# Refining a minibinder against a Companilactobacillus DUF669 protein

The target was a DUF669 domain-containing protein from Companilactobacillus, and the sequence used may represent just one domain of it.

Target sequence: MKFTADYSKMTESNGNNDPIPKGTYEAKILDVIDGQPTPNGKEKIQVHLEIRDDLDTALPKTNGKQHRRQIWGDIWFKDKKDKYGYMLQPEDCLNLLKAAGYPDGTPFENTAQSLDTLVGGKAVKINIGINEYNGKKQNQIAFWDYYKTDYPMDPNQSKPVDVKESDLPF

The site combined a stretch of loop and helix, rich in proline and aromatic residues, with neighbouring strand residues and the target's C-terminal tail. Against it stood a minibinder of 69 residues in three helices.

Starting design: MTYREIERRFKKLKAGLRKALKENSLIGLVEFLLGTIRLQKESARYASPRQKEDMERVFRFAKEINRRR

Predicted structure:
């Protein structure tokens, strides 16, 4: 049985469709993915975040009003003047890595998969902005707007090594 | 790439992971994670189901340790 799409009959989400108000928020990285290229062929990766719901009391004006909302932060590929085409610049990933707690000298690869592996599940502090594109307001996180969290998710336990030989899966 | 070559490379990676955990080395842990991703990609068409399961199991373990840091 075939149907014709009639979006006038679509149930609208009862969630908040307005942009998240600009400000500083505590978030959890859900994943890092390859973004859809724009119609002009510009490529990006996207950092997918959720505003944390465990800080409503500590951050009532930001997290408390926006908890569990999701936002995507773009990191755009840049054109190289030597004609290698567009690529994700490794230096544009550094704020994210530092925010996720990695020290200077940490090796990494400038791919969505490798960044997802390193930063997925980590808590970060982010600056959320609003820009306007084609008459529509949308949230923005610049690649430099990632910072180390002020509220680590496990503040009571930070034992870097507590792995017994018998716990190794090999 | 052969079954034996995959085993040898992942045995090396696992030895590096063991060392990183003993030394509490975040950089060593990251090197294991990145090296395993590379091996999984390079071996995708050749690895047996057992080898894929082994890599995934140890990778999940290391990733969980990394999340706690």

At the outset, binder helix 2 lay against the target's Tyr102, Pro103, Thr106, Pro107, Phe108, Thr117 and Leu118. Helix 1 met the tail at Glu165, Leu168 and Phe170, while helix 3 reached both regions. Each trial made a change to the incumbent, the best design up to that point. All structures and effects on binding came from computation, and none was measured.

## Trial 1: p.Arg67Lys

The change p.Arg67Lys was predicted to leave binding about the same. In binder helix 3, arginine only grazed the target's Gly120 and Lys122, and lysine did likewise. One long, positively charged side chain apparently stood in for another. The starting design remained the incumbent.

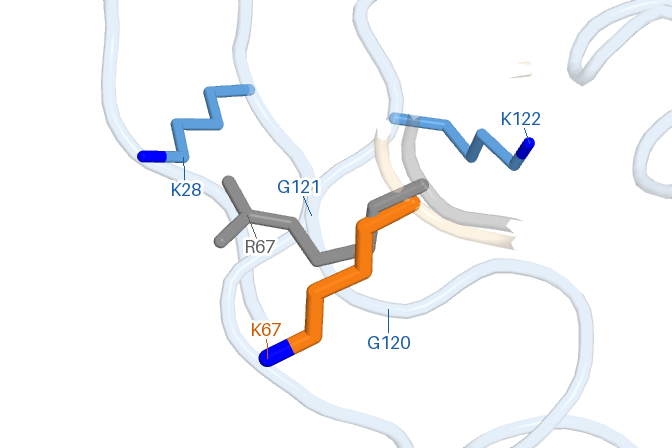
Binder change p.Arg67Lys near target Gly120 and Lys122, with the old side chain in gray, the new one in orange and target residues in blue. In every panel, a dashed line is a polar contact in that particular model; the text follows the consensus of the predictions, so the two can differ.

## Trial 2: p.Leu21Asn

For p.Leu21Asn, in helix 1, the prediction was essentially unchanged binding. Leucine had brushed the target's Val163 and Leu168. Asparagine rested against Val163 and hydrogen-bonded to its backbone, and binder Phe61 also met that valine. The closer contact brought no net benefit, so the change was dropped.

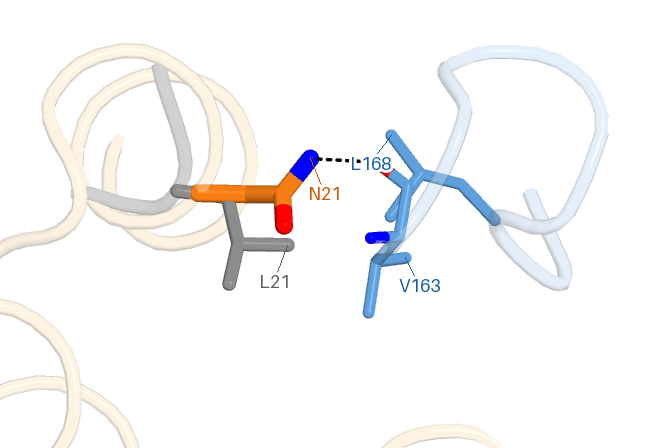
Binder change p.Leu21Asn with target Val163 and Leu168.

## Trial 3: p.Arg57Lys

No appreciable effect on binding was predicted for p.Arg57Lys. The helix 3 arginine had scarcely reached the target's Pro169, whereas lysine lay against it and donated a hydrogen bond to its backbone. Such a bond competes with water, which may explain why the incumbent held its place.

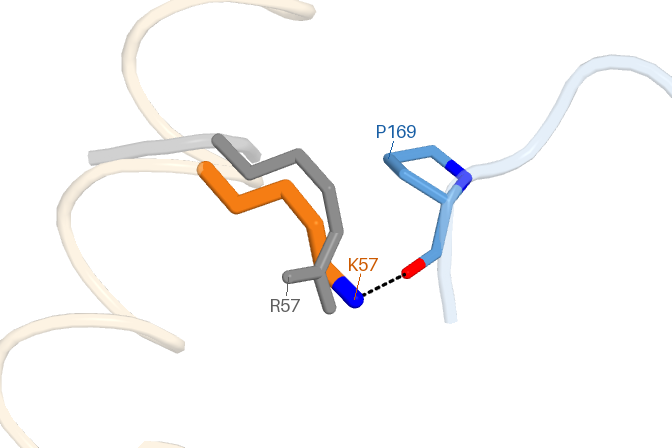
Binder change p.Arg57Lys beside target Pro169.

## Trial 4: p.Arg67Gly

The change p.Arg67Gly was predicted to impair binding and was discarded. Glycine kept a faint contact with the target's Lys122 but lost arginine's touch on Gly120. Since lysine had been tolerated, the cost may have come from removing a long, charged side chain, or from glycine's tendency to loosen a helix.

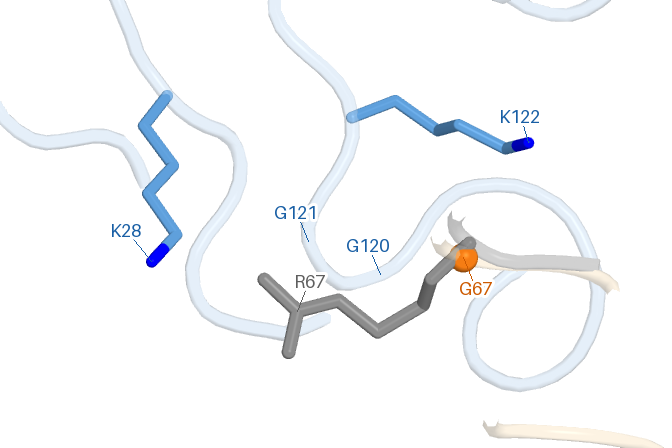
Binder change p.Arg67Gly near target Gly120, Gly121 and Lys122.

## Trial 5: p.Arg18His

With p.Arg18His, predicted binding held steady. Arginine in helix 1 had formed a salt bridge with the target's Glu165 and leaned on Leu168 and Phe170. Histidine preserved that packing and offered Glu165 a hydrogen bond instead, suggesting that the full charge was dispensable. The incumbent stayed.

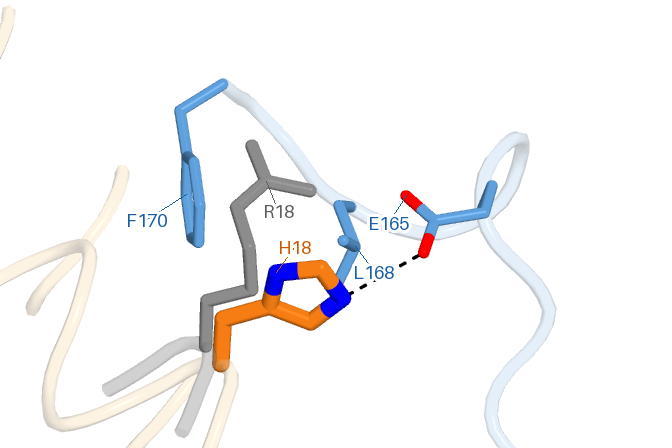
Binder change p.Arg18His with target Glu165, Leu168 and Phe170.

## Trial 6: p.Arg57Gln

Like lysine before it, p.Arg57Gln was predicted to make little difference to binding. Glutamine settled against the target's Pro169, which arginine had only skimmed. This position seemed to accept long polar side chains with or without a charge, and arginine was retained.

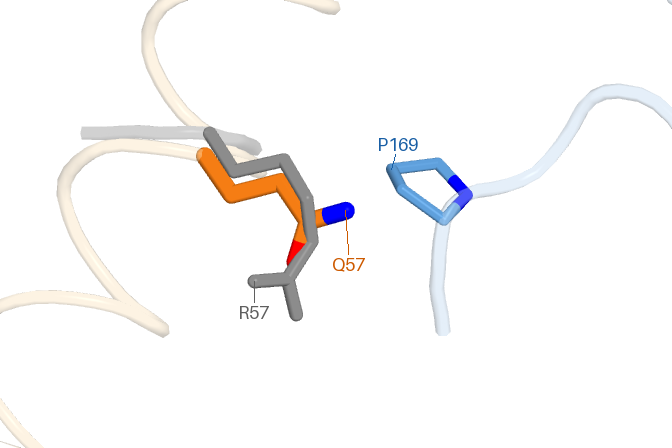
Binder change p.Arg57Gln beside target Pro169.

## Trial 7: p.Asn66Trp

The change p.Asn66Trp was predicted to impair binding severely and was rejected. Asparagine in helix 3 had hydrogen-bonded to the target's Tyr102 and, through its own backbone, to Lys122. Tryptophan kept a bond to Tyr102 and pressed against Tyr102, Leu118 and Lys122, but the backbone bond disappeared.

Helix 2 contacts shifted too: binder Leu26 left target Tyr102, binder Leu33 left target Thr117, and binder Leu34 traded target Pro107 for Leu118. The bulky ring probably disturbed the fit of the surrounding interface.

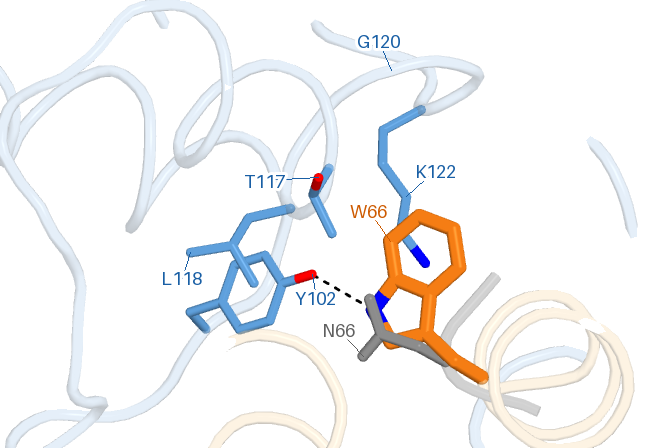
Binder change p.Asn66Trp among target Tyr102, Thr117, Leu118 and Lys122.

## Trial 8: p.Leu34Asp

A large loss of binding was predicted for p.Leu34Asp. Leucine in helix 2 had nestled against the target's Pro107 and Phe108. Aspartate gave up both for a hydrogen bond to target Ser114. A short, charged group is costly to strip of water, and it was likely a poor partner for those nonpolar rings. Leucine stayed.

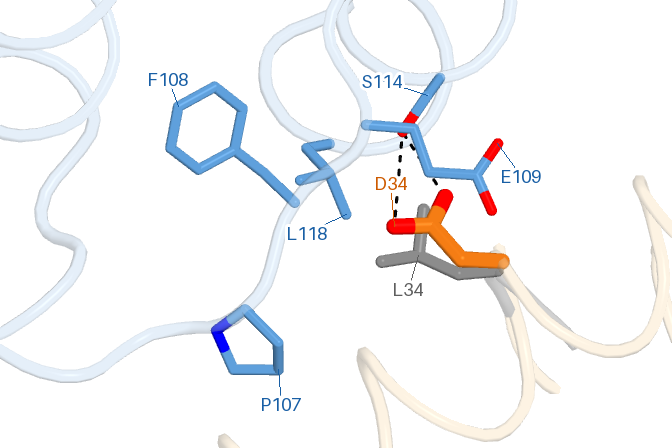
Binder change p.Leu34Asp with target Pro107, Phe108 and Ser114.

## Trial 9: p.Pro49Arg

Predicted binding was largely indifferent to p.Pro49Arg. Neither residue at this helix 3 position made lasting contact with the target, so the added charge presumably had no partner there. The change was not carried forward.

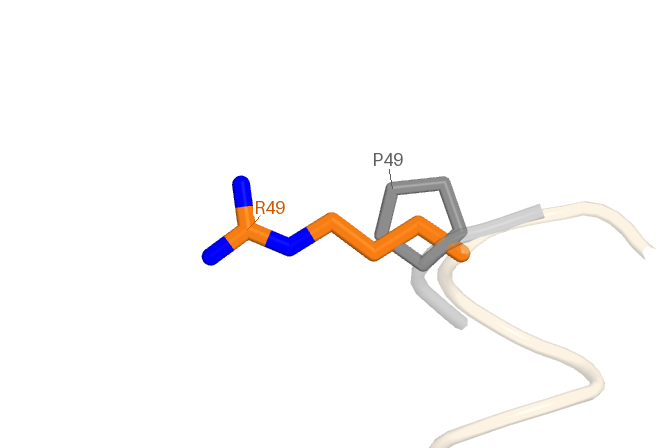
Binder change p.Pro49Arg, with no target residue close enough to be drawn.

## Trial 10: p.Lys14Leu

The change p.Lys14Leu was predicted neither to improve nor to impair binding noticeably. Lysine in helix 1 had rested on the target's Phe170, and leucine reached Pro169 as well. Binder Glu7 and Phe10 picked up contacts with the tail, while binder Leu17 and Arg18 lost theirs with Phe170. The tail seemed to have swapped one resting place for another, and the incumbent stood.

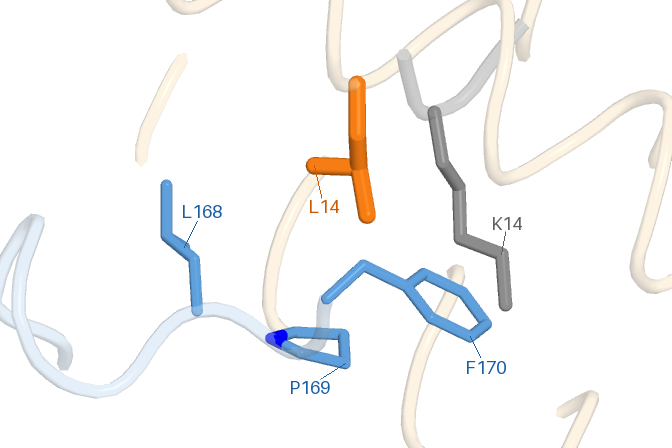
Binder change p.Lys14Leu with target Leu168, Pro169 and Phe170.

## Trial 11: p.Ile65Val

After p.Ile65Val, binding was predicted to be much as before. Isoleucine in helix 3 had just grazed the target's Val163, and the shorter valine had no stable contact. That marginal touch evidently mattered little. Isoleucine was kept.

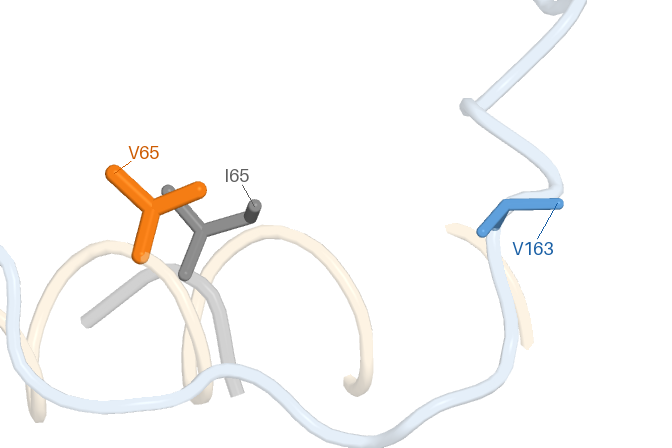
Binder change p.Ile65Val near target Val163.

## Trial 12: p.Arg18Ile

The prediction for p.Arg18Ile was again little change in binding. Isoleucine lost arginine's salt bridge to the target's Glu165 and its contact with Leu168, keeping only Phe170. Together with the histidine result, this suggested that no polar link to Glu165 was required here. The incumbent remained.

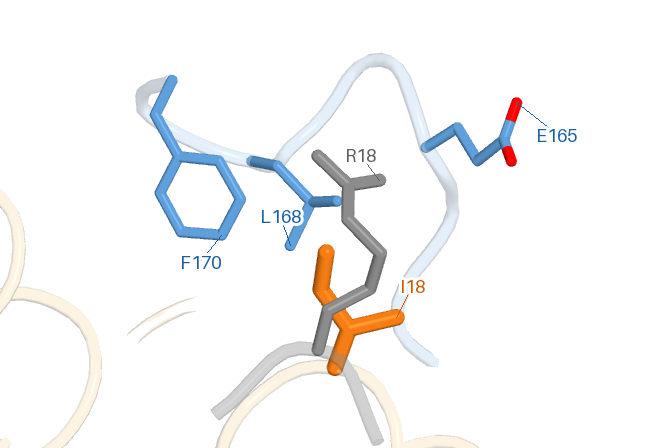
Binder change p.Arg18Ile with target Glu165, Leu168 and Phe170.

## Trial 13: p.Lys63Met

The change p.Lys63Met left predicted binding roughly level and was not adopted. Lysine in helix 3 had lightly touched the target's Asp116 and Thr117. Methionine packed against Thr117, but binder Leu33 and Phe59 lost their contacts with it, and binder Leu34 left target Pro107. The gain and losses may have cancelled.

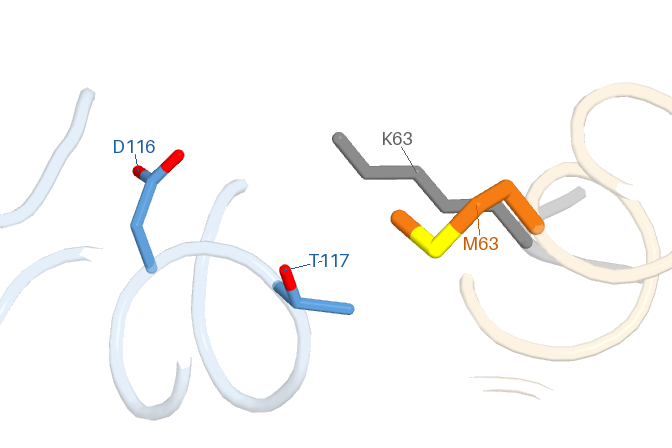
Binder change p.Lys63Met beside target Asp116 and Thr117.

## Trial 14: p.Leu33Ala

Binding was predicted to suffer with p.Leu33Ala. Leucine in helix 2 had lain against the target's Thr117, which alanine could hardly reach. New contacts from binder Asn66, Arg67 and Arg68 did not compensate. The smaller side chain probably left a gap that, unlike in the previous trial, no larger replacement filled. The change was discarded.

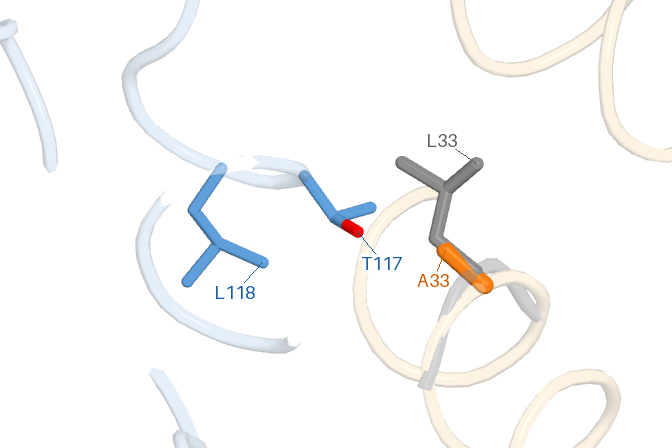
Binder change p.Leu33Ala with target Thr117 and Leu118.

## Trial 15: p.Asp54Glu

For p.Asp54Glu, no real shift in binding was predicted. The change lengthened an acidic side chain in helix 3, but neither version engaged the target consistently. Binder Arg68 gained a contact with target Val161, to no evident advantage, and the starting design was still the incumbent.

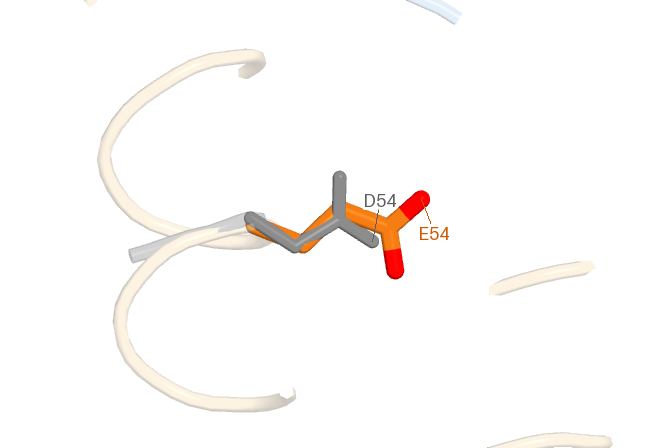
Binder change p.Asp54Glu, with no target residue within drawing range.

## Trial 16: p.Arg67Pro

The change p.Arg67Pro was predicted to impair binding and was set aside. Proline skimmed the target's Gly120 and Lys122, as arginine had, along with Gly121 and Gln157, so lost contacts did not explain the result. Proline and glycine both lack a long, positive side chain and both suit helices poorly. Either feature could account for lysine faring better.

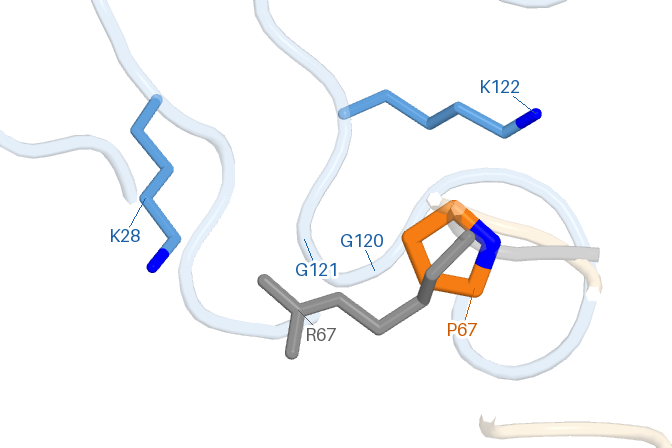
Binder change p.Arg67Pro near target Gly120, Gly121 and Lys122.

## Trial 17: p.Phe61Met

The change p.Phe61Met was predicted to improve binding, and this design became the incumbent. Methionine in helix 3 lay against the target's Leu168 and Pro169, just as phenylalanine had. Elsewhere, binder Ile27 gained contact with target Thr106, and the backbone of binder Arg69 hydrogen-bonded to target Lys122. A flexible nonpolar chain may have accommodated the tail better than a rigid ring, although the unchanged local partners left the cause uncertain.

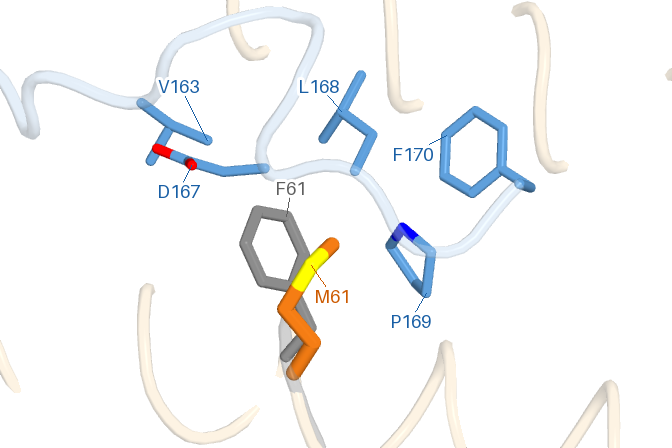
Binder change p.Phe61Met with target Leu168, Pro169 and Phe170.

## Trial 18: p.Phe59Ile

Added to the new incumbent, p.Phe59Ile was predicted to impair binding sharply. Phenylalanine in helix 3 had reached the target's Thr117, whereas isoleucine made no sustained contact. Binder Lys63 now packed against Thr117 and lost a salt bridge that it made with target Asp116 in the incumbent, while binder Ile27 shifted from target Pro107 to Pro103. Being nonpolar was apparently insufficient without the ring's size and shape. Phenylalanine was retained.

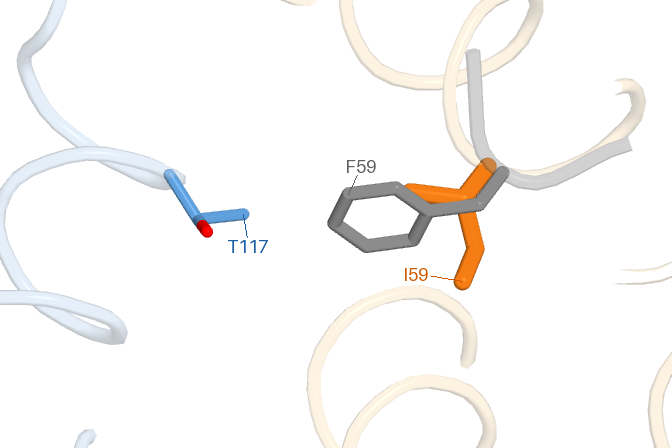
Binder change p.Phe59Ile near target Thr117.

## Trial 19: p.Ile27Met

With p.Ile27Met, binding was predicted to improve, and the change was kept. Isoleucine in helix 2 had rested on the target's Thr106 and Pro107, while methionine lay against Pro103 and Thr106. Binder Ile37 gained target Gln113, although binder Asn24 left target Pro160 and binder Val30 left target Thr106. The longer, unbranched side chain plausibly followed this proline-rich loop more comfortably.

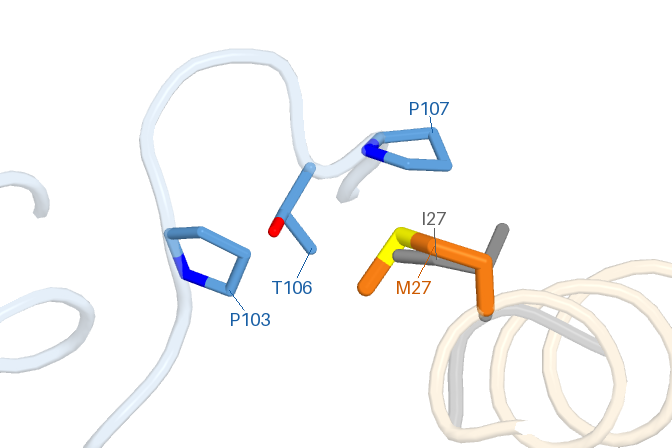
Binder change p.Ile27Met with target Pro103, Thr106 and Pro107.

## The design with p.Phe61Met and p.Ile27Met

The best design overall carried these two changes. It was predicted to bind better than the starting design, with a confidently modelled interface.

Final design: MTYREIERRFKKLKAGLRKALKENSLMGLVEFLLGTIRLQKESARYASPRQKEDMERVFRMAKEINRRR

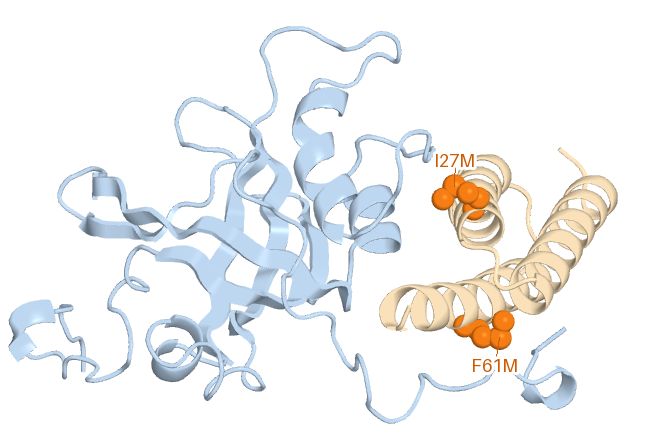
The whole final complex, with the target in pale blue, the binder in pale orange and the side chains changed by p.Ile27Met and p.Phe61Met as orange spheres.

## What this target wanted from a binder

The predictions favored substantial nonpolar side chains over the target's surface from Tyr102 to Leu118. On the binder, that meant leucine at 34 against target Pro107, leucine at 33 and phenylalanine at 59 against target Thr117, and methionine at 27 against target Pro103 and Thr106. Binder Leu26, Val30 and Ile37 completed this face but were never varied. Compact, polar Asn66 of the binder supplied hydrogen bonds beside it, and binder position 67 suited arginine or lysine.

Along the target's tail, methionine was preferred to phenylalanine at binder position 61, against Leu168 and Pro169. Binder positions 14, 18, 21, 57 and 65 tolerated the alternatives tried, and new hydrogen bonds to the tail brought no predicted gain. In the final model, binder Arg38 and Lys63 formed salt bridges with target Glu109 and Asp116, though their value was not isolated.

The predictions argued most strongly against an acidic side chain at binder position 34, a bulky ring at 66 and a shorter, branched side chain at 59. They also disfavored trimming position 33 to alanine and placing glycine or proline at 67.